Q: The target is a DinB-like domain-containing protein from Acidobacteriota, possibly just one domain of it. Its sequence is: MEYRSIAEIISEGETVRAATREFTSGITVAESERLADGEKWTLRELFEHVSLVDSSLLKLIQMLAAKSGPSETASNSVAGEFIERMNGVYTKKLEAPDRVRPTGNVAMSESLQSIEESFAALKAMAETLEGTDLMGLKYPHPYFGEMTAPEWMVLRNAHETRHVEQAKGILAKVRAQ

The starting design is a 77-residue minibinder: SDYLEEFLSLFSPEEQKILAEKMVMFSGIEPNEELKKLLEEFDKLVDEGADLKTLIKVFMKIQKAVEEQMKEEEEEN

A model of the two together, with the target as the first chain:
Amino acid sequence: MEYRSIAEIISEGETVRAATREFTSGITVAESERLADGEKWTLRELFEHVSLVDSSLLKLIQMLAAKSGPSETASNSVAGEFIERMNGVYTKKLEAPDRVRPTGNVAMSESLQSIEESFAALKAMAETLEGTDLMGLKYPHPYFGEMTAPEWMVLRNAHETRHVEQAKGILAKVRAQ
Amino acid sequence: SDYLEEFLSLFSPEEQKILAEKMVMFSGIEPNEELKKLLEEFDKLVDEGADLKTLIKVFMKIQKAVEEQMKEEEEEN
């Protein structure tokens, strides 16, 4: 898969957001607070982590975009090779870093609202960037190497998707008692 | 290295502080004592209004320290 524009990346992000909303809509407060055997985070902690990463990614993307210049011919694309490399790292189960640790003090509903707000801000900013060349500035990810703002947007989608799959496993354990 | 220096020159001291923090965040490491000292030094220099060349130099030391700690934790060799 590849993306030809940031609009395509945002459209995929909307699909990811919709899937997360559907998955989380039936989870009770009590379920969100149970620590399942073998897990380090409850669901409320996991989604707090996602919200913190989302906020950080939004800020980084904003900073890169702010230093990017206009272009009427820019193709703000993401190549399939990047997507395959990113997915390969997630298959090896590189875990969320301890530095982005949840406090445990944020209700799951609040984290979900924060995630919603971060995506809405990203979408609004992306609408302003169609005439901006985002391909020239890269910020290094320690594992993925130098990444453009569109590649960081793709990583946001992938990170949420991965943690929703983790959350499904946690919920299944919580419900099985 | 020339790219990172040119890249960082586009950003204010406060923006460079944010970028340094994000580099550590995305690495997933718990900073060792050397890295903690470098992060504290960088924060102090930003607060004191140090010049851009000084900030970039410390930022590059932070990047190197992150890479070295990640290498140590990979159990290679």

Where do they meet?

A: Every structure and binding effect here is computed, not measured. The site spans a helical face of the target, including S56, L60, M63 and K67, and the stretch from L137 to Y143. The binder engages it mainly through its first two helices.

Q: Each round modifies the best design so far, the parent sequence. How do you rate F to Q at position 7, in the binder's first helix?

A: Beneficial, by prediction. F7 lies against target L64, L137 and Y139. Q7 keeps L137 and hydrogen-bonds to the backbone of K138, while binder L4 gains contact with target P140. A flexible side chain may fit here better than a rigid ring. This variant becomes the parent sequence.

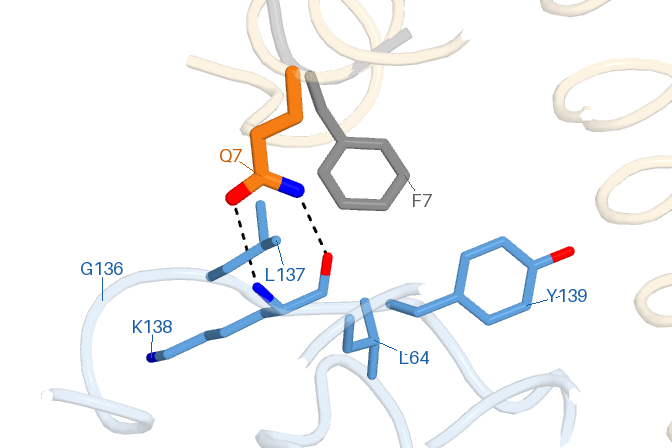
F to Q at position 7 near target L64, L137, K138 and Y139, with the old side chain gray, the new one orange and target residues blue. These views use one predicted model apiece and draw its polar contacts as dashes; the text goes by what most predictions agree on, which may be fewer bonds.

Q: Does G to D at loop position 28 improve binding?

A: No, it is a predicted regression. G28 only grazes target P97 and R99, whereas D28 hydrogen-bonds to the backbone of D98. Glycine's flexibility may matter more than that bond. G28 stays.

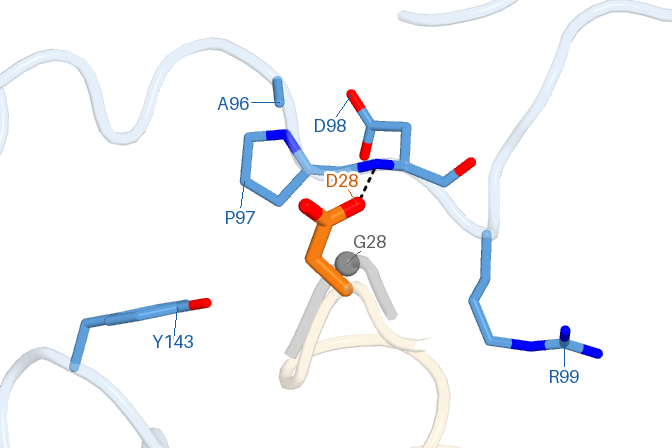
G to D at position 28, with target P97, D98 and R99.

Q: What is your verdict on E to T at position 15, in the second helix?

A: Very unfavourable; predicted binding falls sharply. E15 touches target M63 and forms a salt bridge with K67. Threonine, short and uncharged, keeps only the M63 contact, so the lost charge pair is the likely cause. E15 stays.

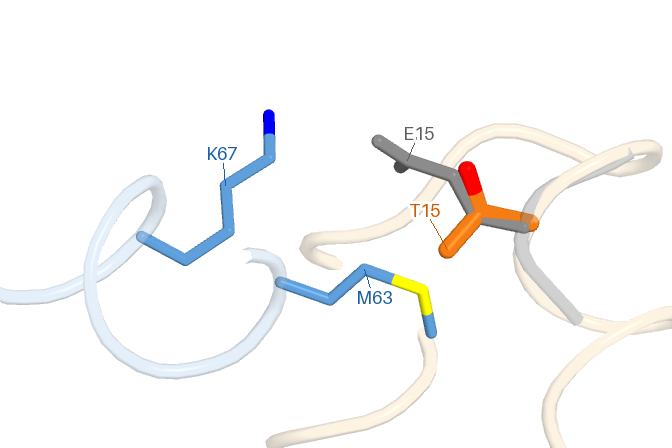
E to T at position 15, with target M63 and K67.

Q: Is E to W at position 15 worse than the parent sequence?

A: Yes, far worse in the prediction, and the variant cannot be placed reliably on the target. A bulky, neutral ring presumably cannot replace glutamate's pairing with target K67.

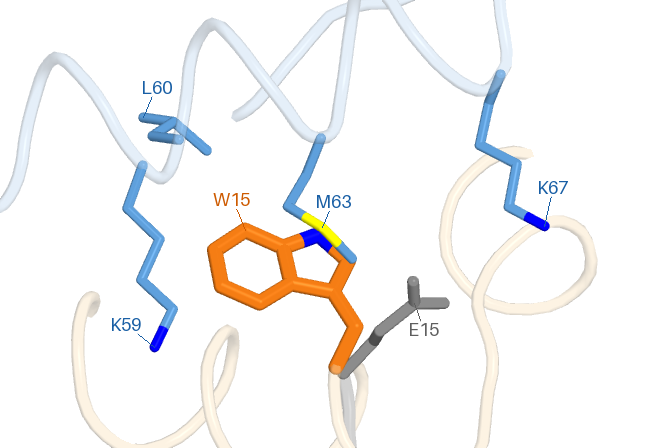
E to W at position 15, with target K59, L60, M63 and K67.

Q: Is the binder improved by F to N at position 26, in the second helix?

A: It appears not; predicted binding worsens greatly. F26 nestles among target L57, L60, H141, P142 and W152. With N26 the binding position is uncertain, but a small polar group probably leaves this largely hydrophobic pocket unfilled. F26 stays.

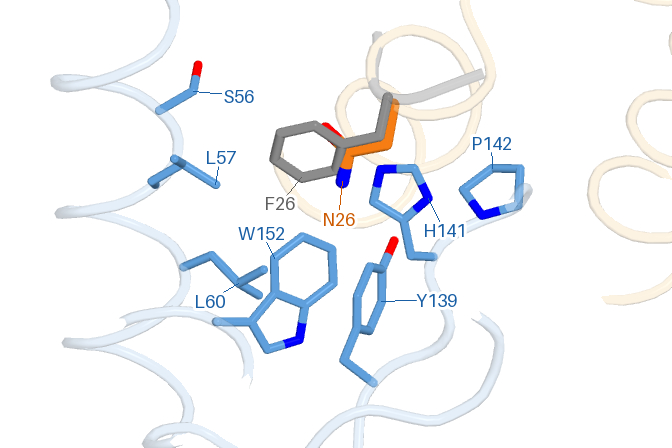
F to N at position 26, with the variant overlaid on the earlier design's pose near target L57, L60, P142 and W152.

Q: What follows from F to Y at position 26 together with E to T at loop position 30?

A: Computed binding is essentially unchanged. Y26 occupies much the same pocket as F26 and adds a hydrogen bond to target S56, suggesting that the aromatic ring is what counts. Neither residue at position 30 holds a lasting target contact. The parent sequence stands.

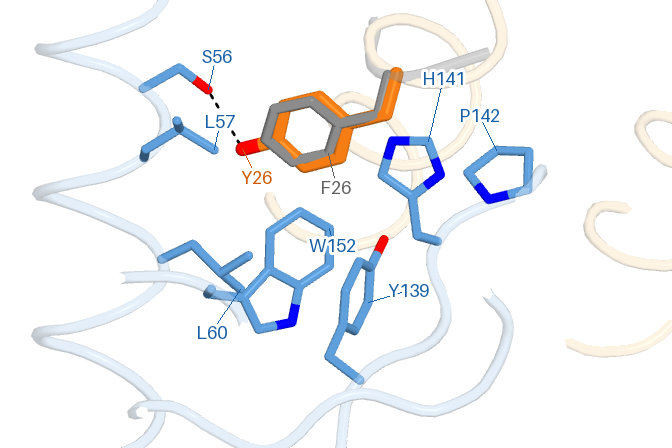
F to Y at position 26, with target S56, L57, L60, P142 and W152.

Q: How do you rate Q to M at position 7?

A: Most likely neutral, by prediction. Methionine gives up the hydrogen bond to target K138, keeps L137 and reaches Y139. Hydrophobic contact seems to compensate, so that bond is not essential. Q7 stays.

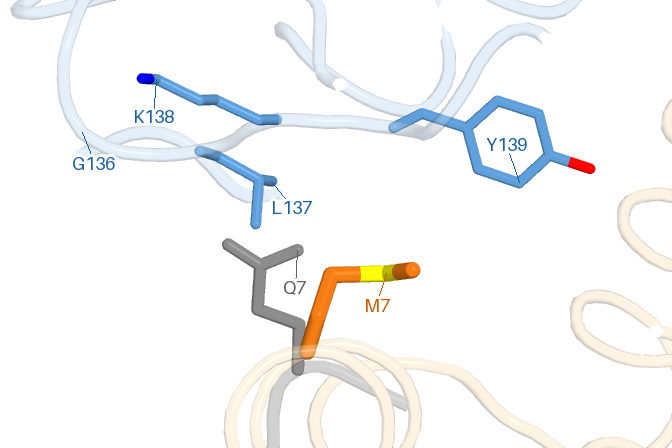
Q to M at position 7, with target L137, K138 and Y139.

Q: Is L to M at position 4, in the first helix, plus E to R at position 15 an improvement?

A: No, a large predicted regression, with no dependable model of the complex. In the parent sequence, L4 rests on target Y139 and P140. Arginine replaces E15's negative charge with one that could repel target K67, although the substitutions' effects cannot be separated. Both are dropped.

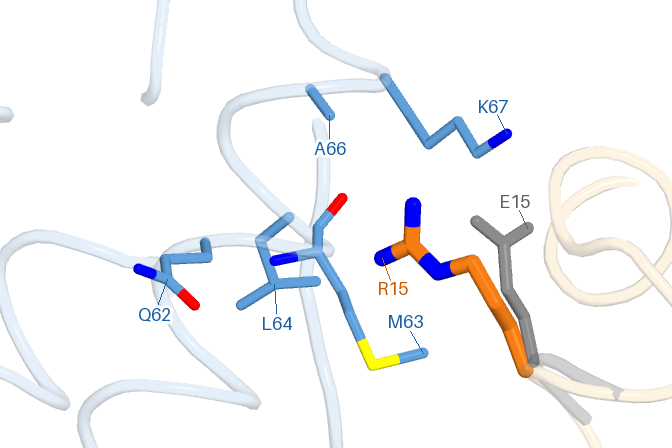
E to R at position 15, with the variant overlaid on the earlier design's pose near target M63 and K67.

Q: What verdict would you give F to L at position 11, in the loop between the first two helices?

A: Strongly unfavourable for predicted binding. F11 leans on target M63 and K67, whereas the leucine variant has no well-defined placement. The broad ring may cover that surface in a way leucine cannot. F11 stays.

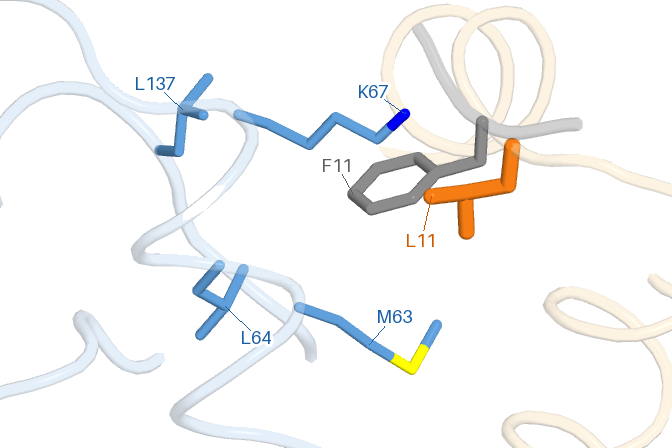
F to L at position 11, with target M63, L64, K67 and L137.

Q: Does Q to L at position 7 bind worse than the parent sequence?

A: No, they are predicted to be comparable. Like methionine, leucine touches target L137 and Y139 without the K138 hydrogen bond. The first round's gain may therefore owe more to removing the ring than to adding that bond. Q7 stays.

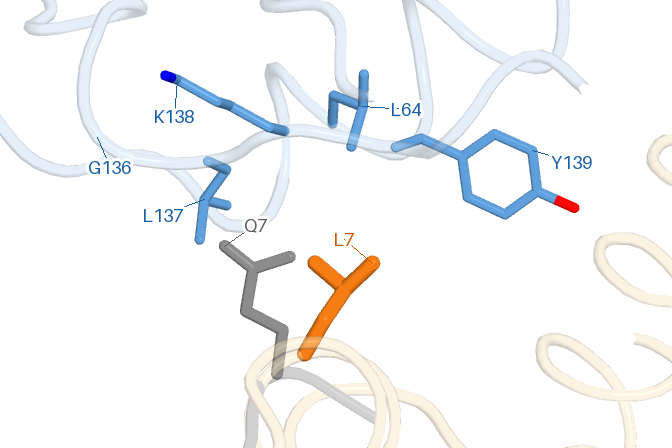
Q to L at position 7, with target L137, K138 and Y139.

Q: Is the binder improved by I to V at position 18, in the second helix, with M to E at position 70, in the fourth?

A: It appears not; modelled binding worsens. V18 keeps isoleucine's contacts with target K59 and M63. M70 sits against target P142 and Y143, but E70 merely brushes P142, and binder S27 loses its hold on that loop. This points toward position 70 without isolating it. Neither substitution is kept.

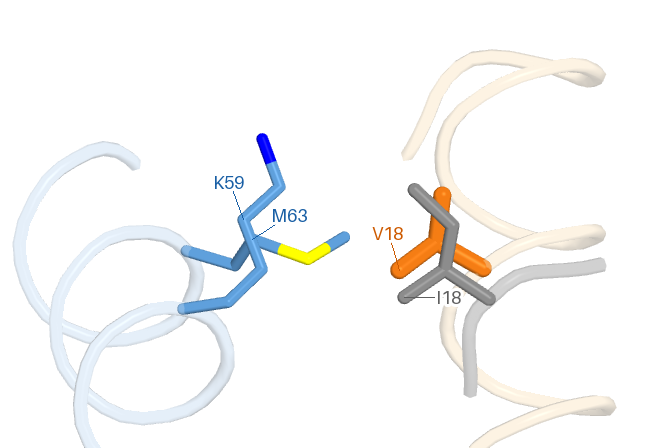
I to V at position 18, with target K59 and M63.

Q: What is the consequence of L to M at position 19, in the second helix, with G to Y at position 28?

A: Binding is predicted to become much weaker. M19 retains leucine's contacts with target M63 and Y139, including the backbone hydrogen bond to Y139. Y28 settles against target P97 and V100, more contact than glycine makes. These contacts don't explain the loss, though replacing glycine may again strain the loop. Both are discarded.

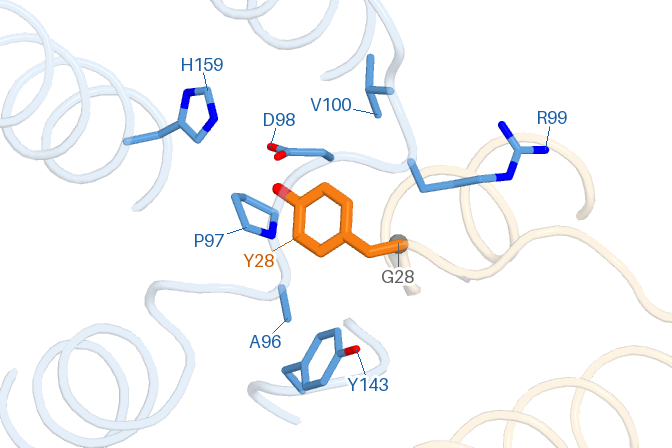
G to Y at position 28, with target P97, R99 and V100.

Q: How do you rate K to W at position 22, in the second helix, with E to Q at position 74, near the binder's end?

A: Harmful, the prediction suggests. K22 hydrogen-bonds to target S56 and touches K59 and L60. W22 loses that bond and spreads onto M63 and Y139, while binder I18 and M23 lose contact with those residues, perhaps through crowding. Q74 also forfeits E74's salt bridge with target K93. Either substitution could be responsible, and neither is kept.

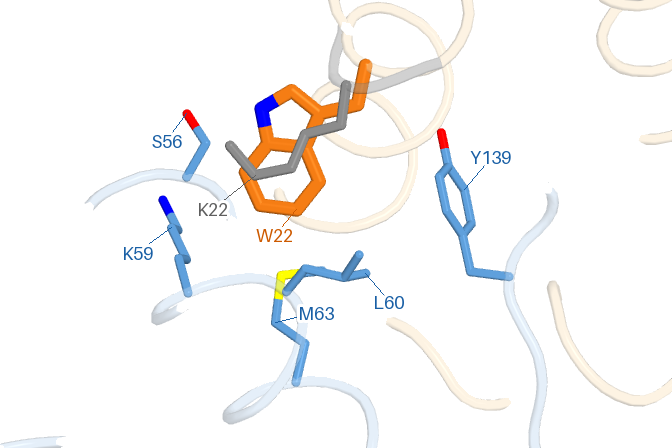
K to W at position 22, with target S56, K59, L60, M63 and Y139.

Q: Does K to L at position 22 with M to F at position 25, also in the second helix, improve binding?

A: Yes, a predicted improvement. L22 gives up lysine's hydrogen bond but fits against target S56 and L60, and it removes a positive charge beside K59. F25 keeps methionine's contacts with target S56 and V100 and extends to L52 and V53. Fuller hydrophobic coverage plausibly explains the gain, though neither substitution can be credited alone. This becomes the parent sequence.

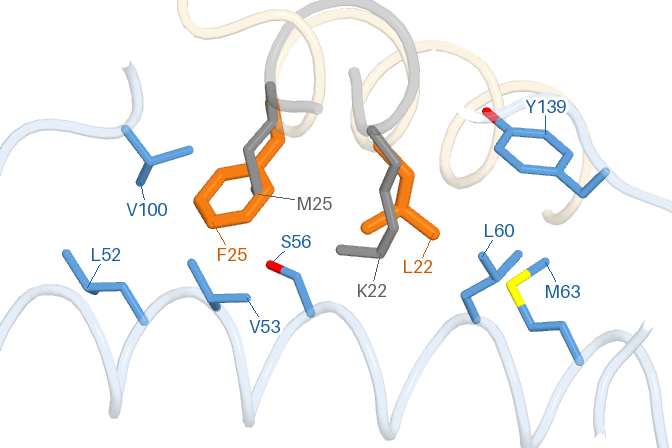
K to L at position 22 and M to F at position 25, with target L52, V53, S56, L60 and V100.

Q: What is your verdict on I to E at position 18?

A: Neutral; predicted binding is flat. E18 still touches target K59 and M63 and adds a salt bridge with K59, while binder S1 loses a backbone hydrogen bond to target E146. The cost of stripping water from the charges may offset their attraction. I18 stays.

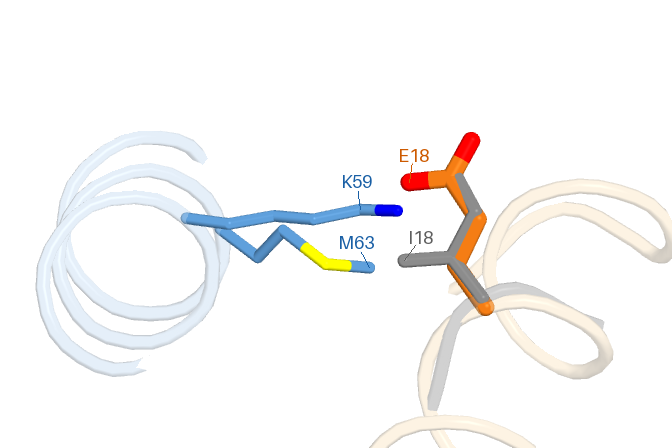
I to E at position 18, with target K59 and M63.

Q: Is E to I at position 15 worse than the parent sequence?

A: Yes, predicted to be far worse. Isoleucine keeps the contact with target M63 but cannot pair with K67. As with threonine, that contact alone seems insufficient. E15 stays.

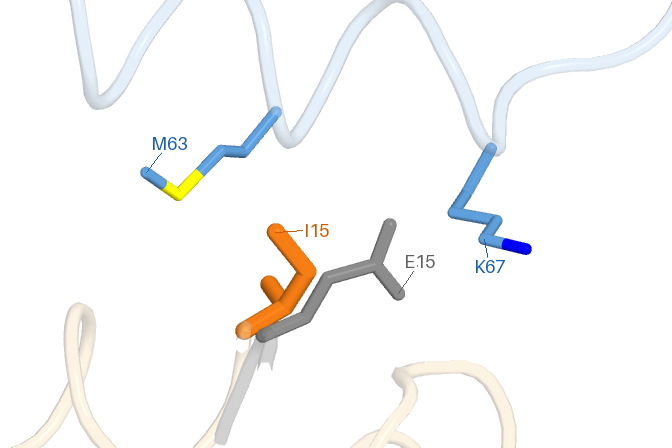
E to I at position 15, with target M63 and K67.

Q: Which design is best overall?

A: The one carrying F to Q at position 7, K to L at position 22 and M to F at position 25. It has a confidently modelled interface and is predicted to bind better than the start. Its sequence is: SDYLEEQLSLFSPEEQKILAELMVFFSGIEPNEELKKLLEEFDKLVDEGADLKTLIKVFMKIQKAVEEQMKEEEEEN

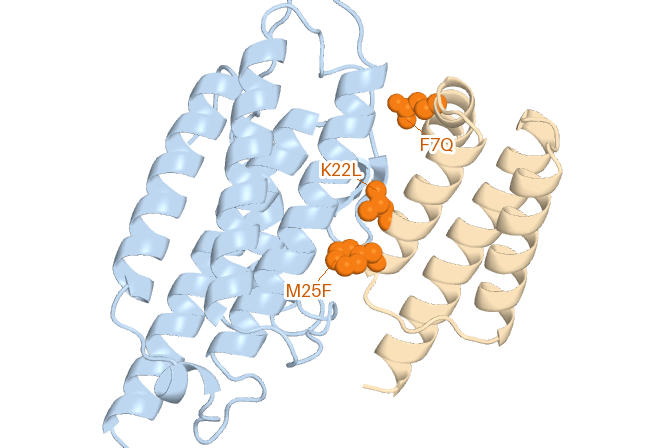
The whole final complex, with the target pale blue, the binder pale orange and side chains that differ from the start as orange spheres.

Q: What does this target want from a binder?

A: The predictions favor glutamate at binder position 15 facing target K67, phenylalanine at 11 against M63 and K67, and an aromatic ring at 26 in the pocket by L57, P142 and W152. They favor L22 and F25 as a pair, covering the surface around target L52, V53, L60 and V100. Position 7 does better with glutamine, methionine or leucine than phenylalanine, and 18 accepts isoleucine or glutamate.

They also support keeping G28 and, less certainly because they change only in paired substitutions, L4, L19, M70 and E74. Above all, they argue against removing the negative charge at 15 or the rings at 11 and 26.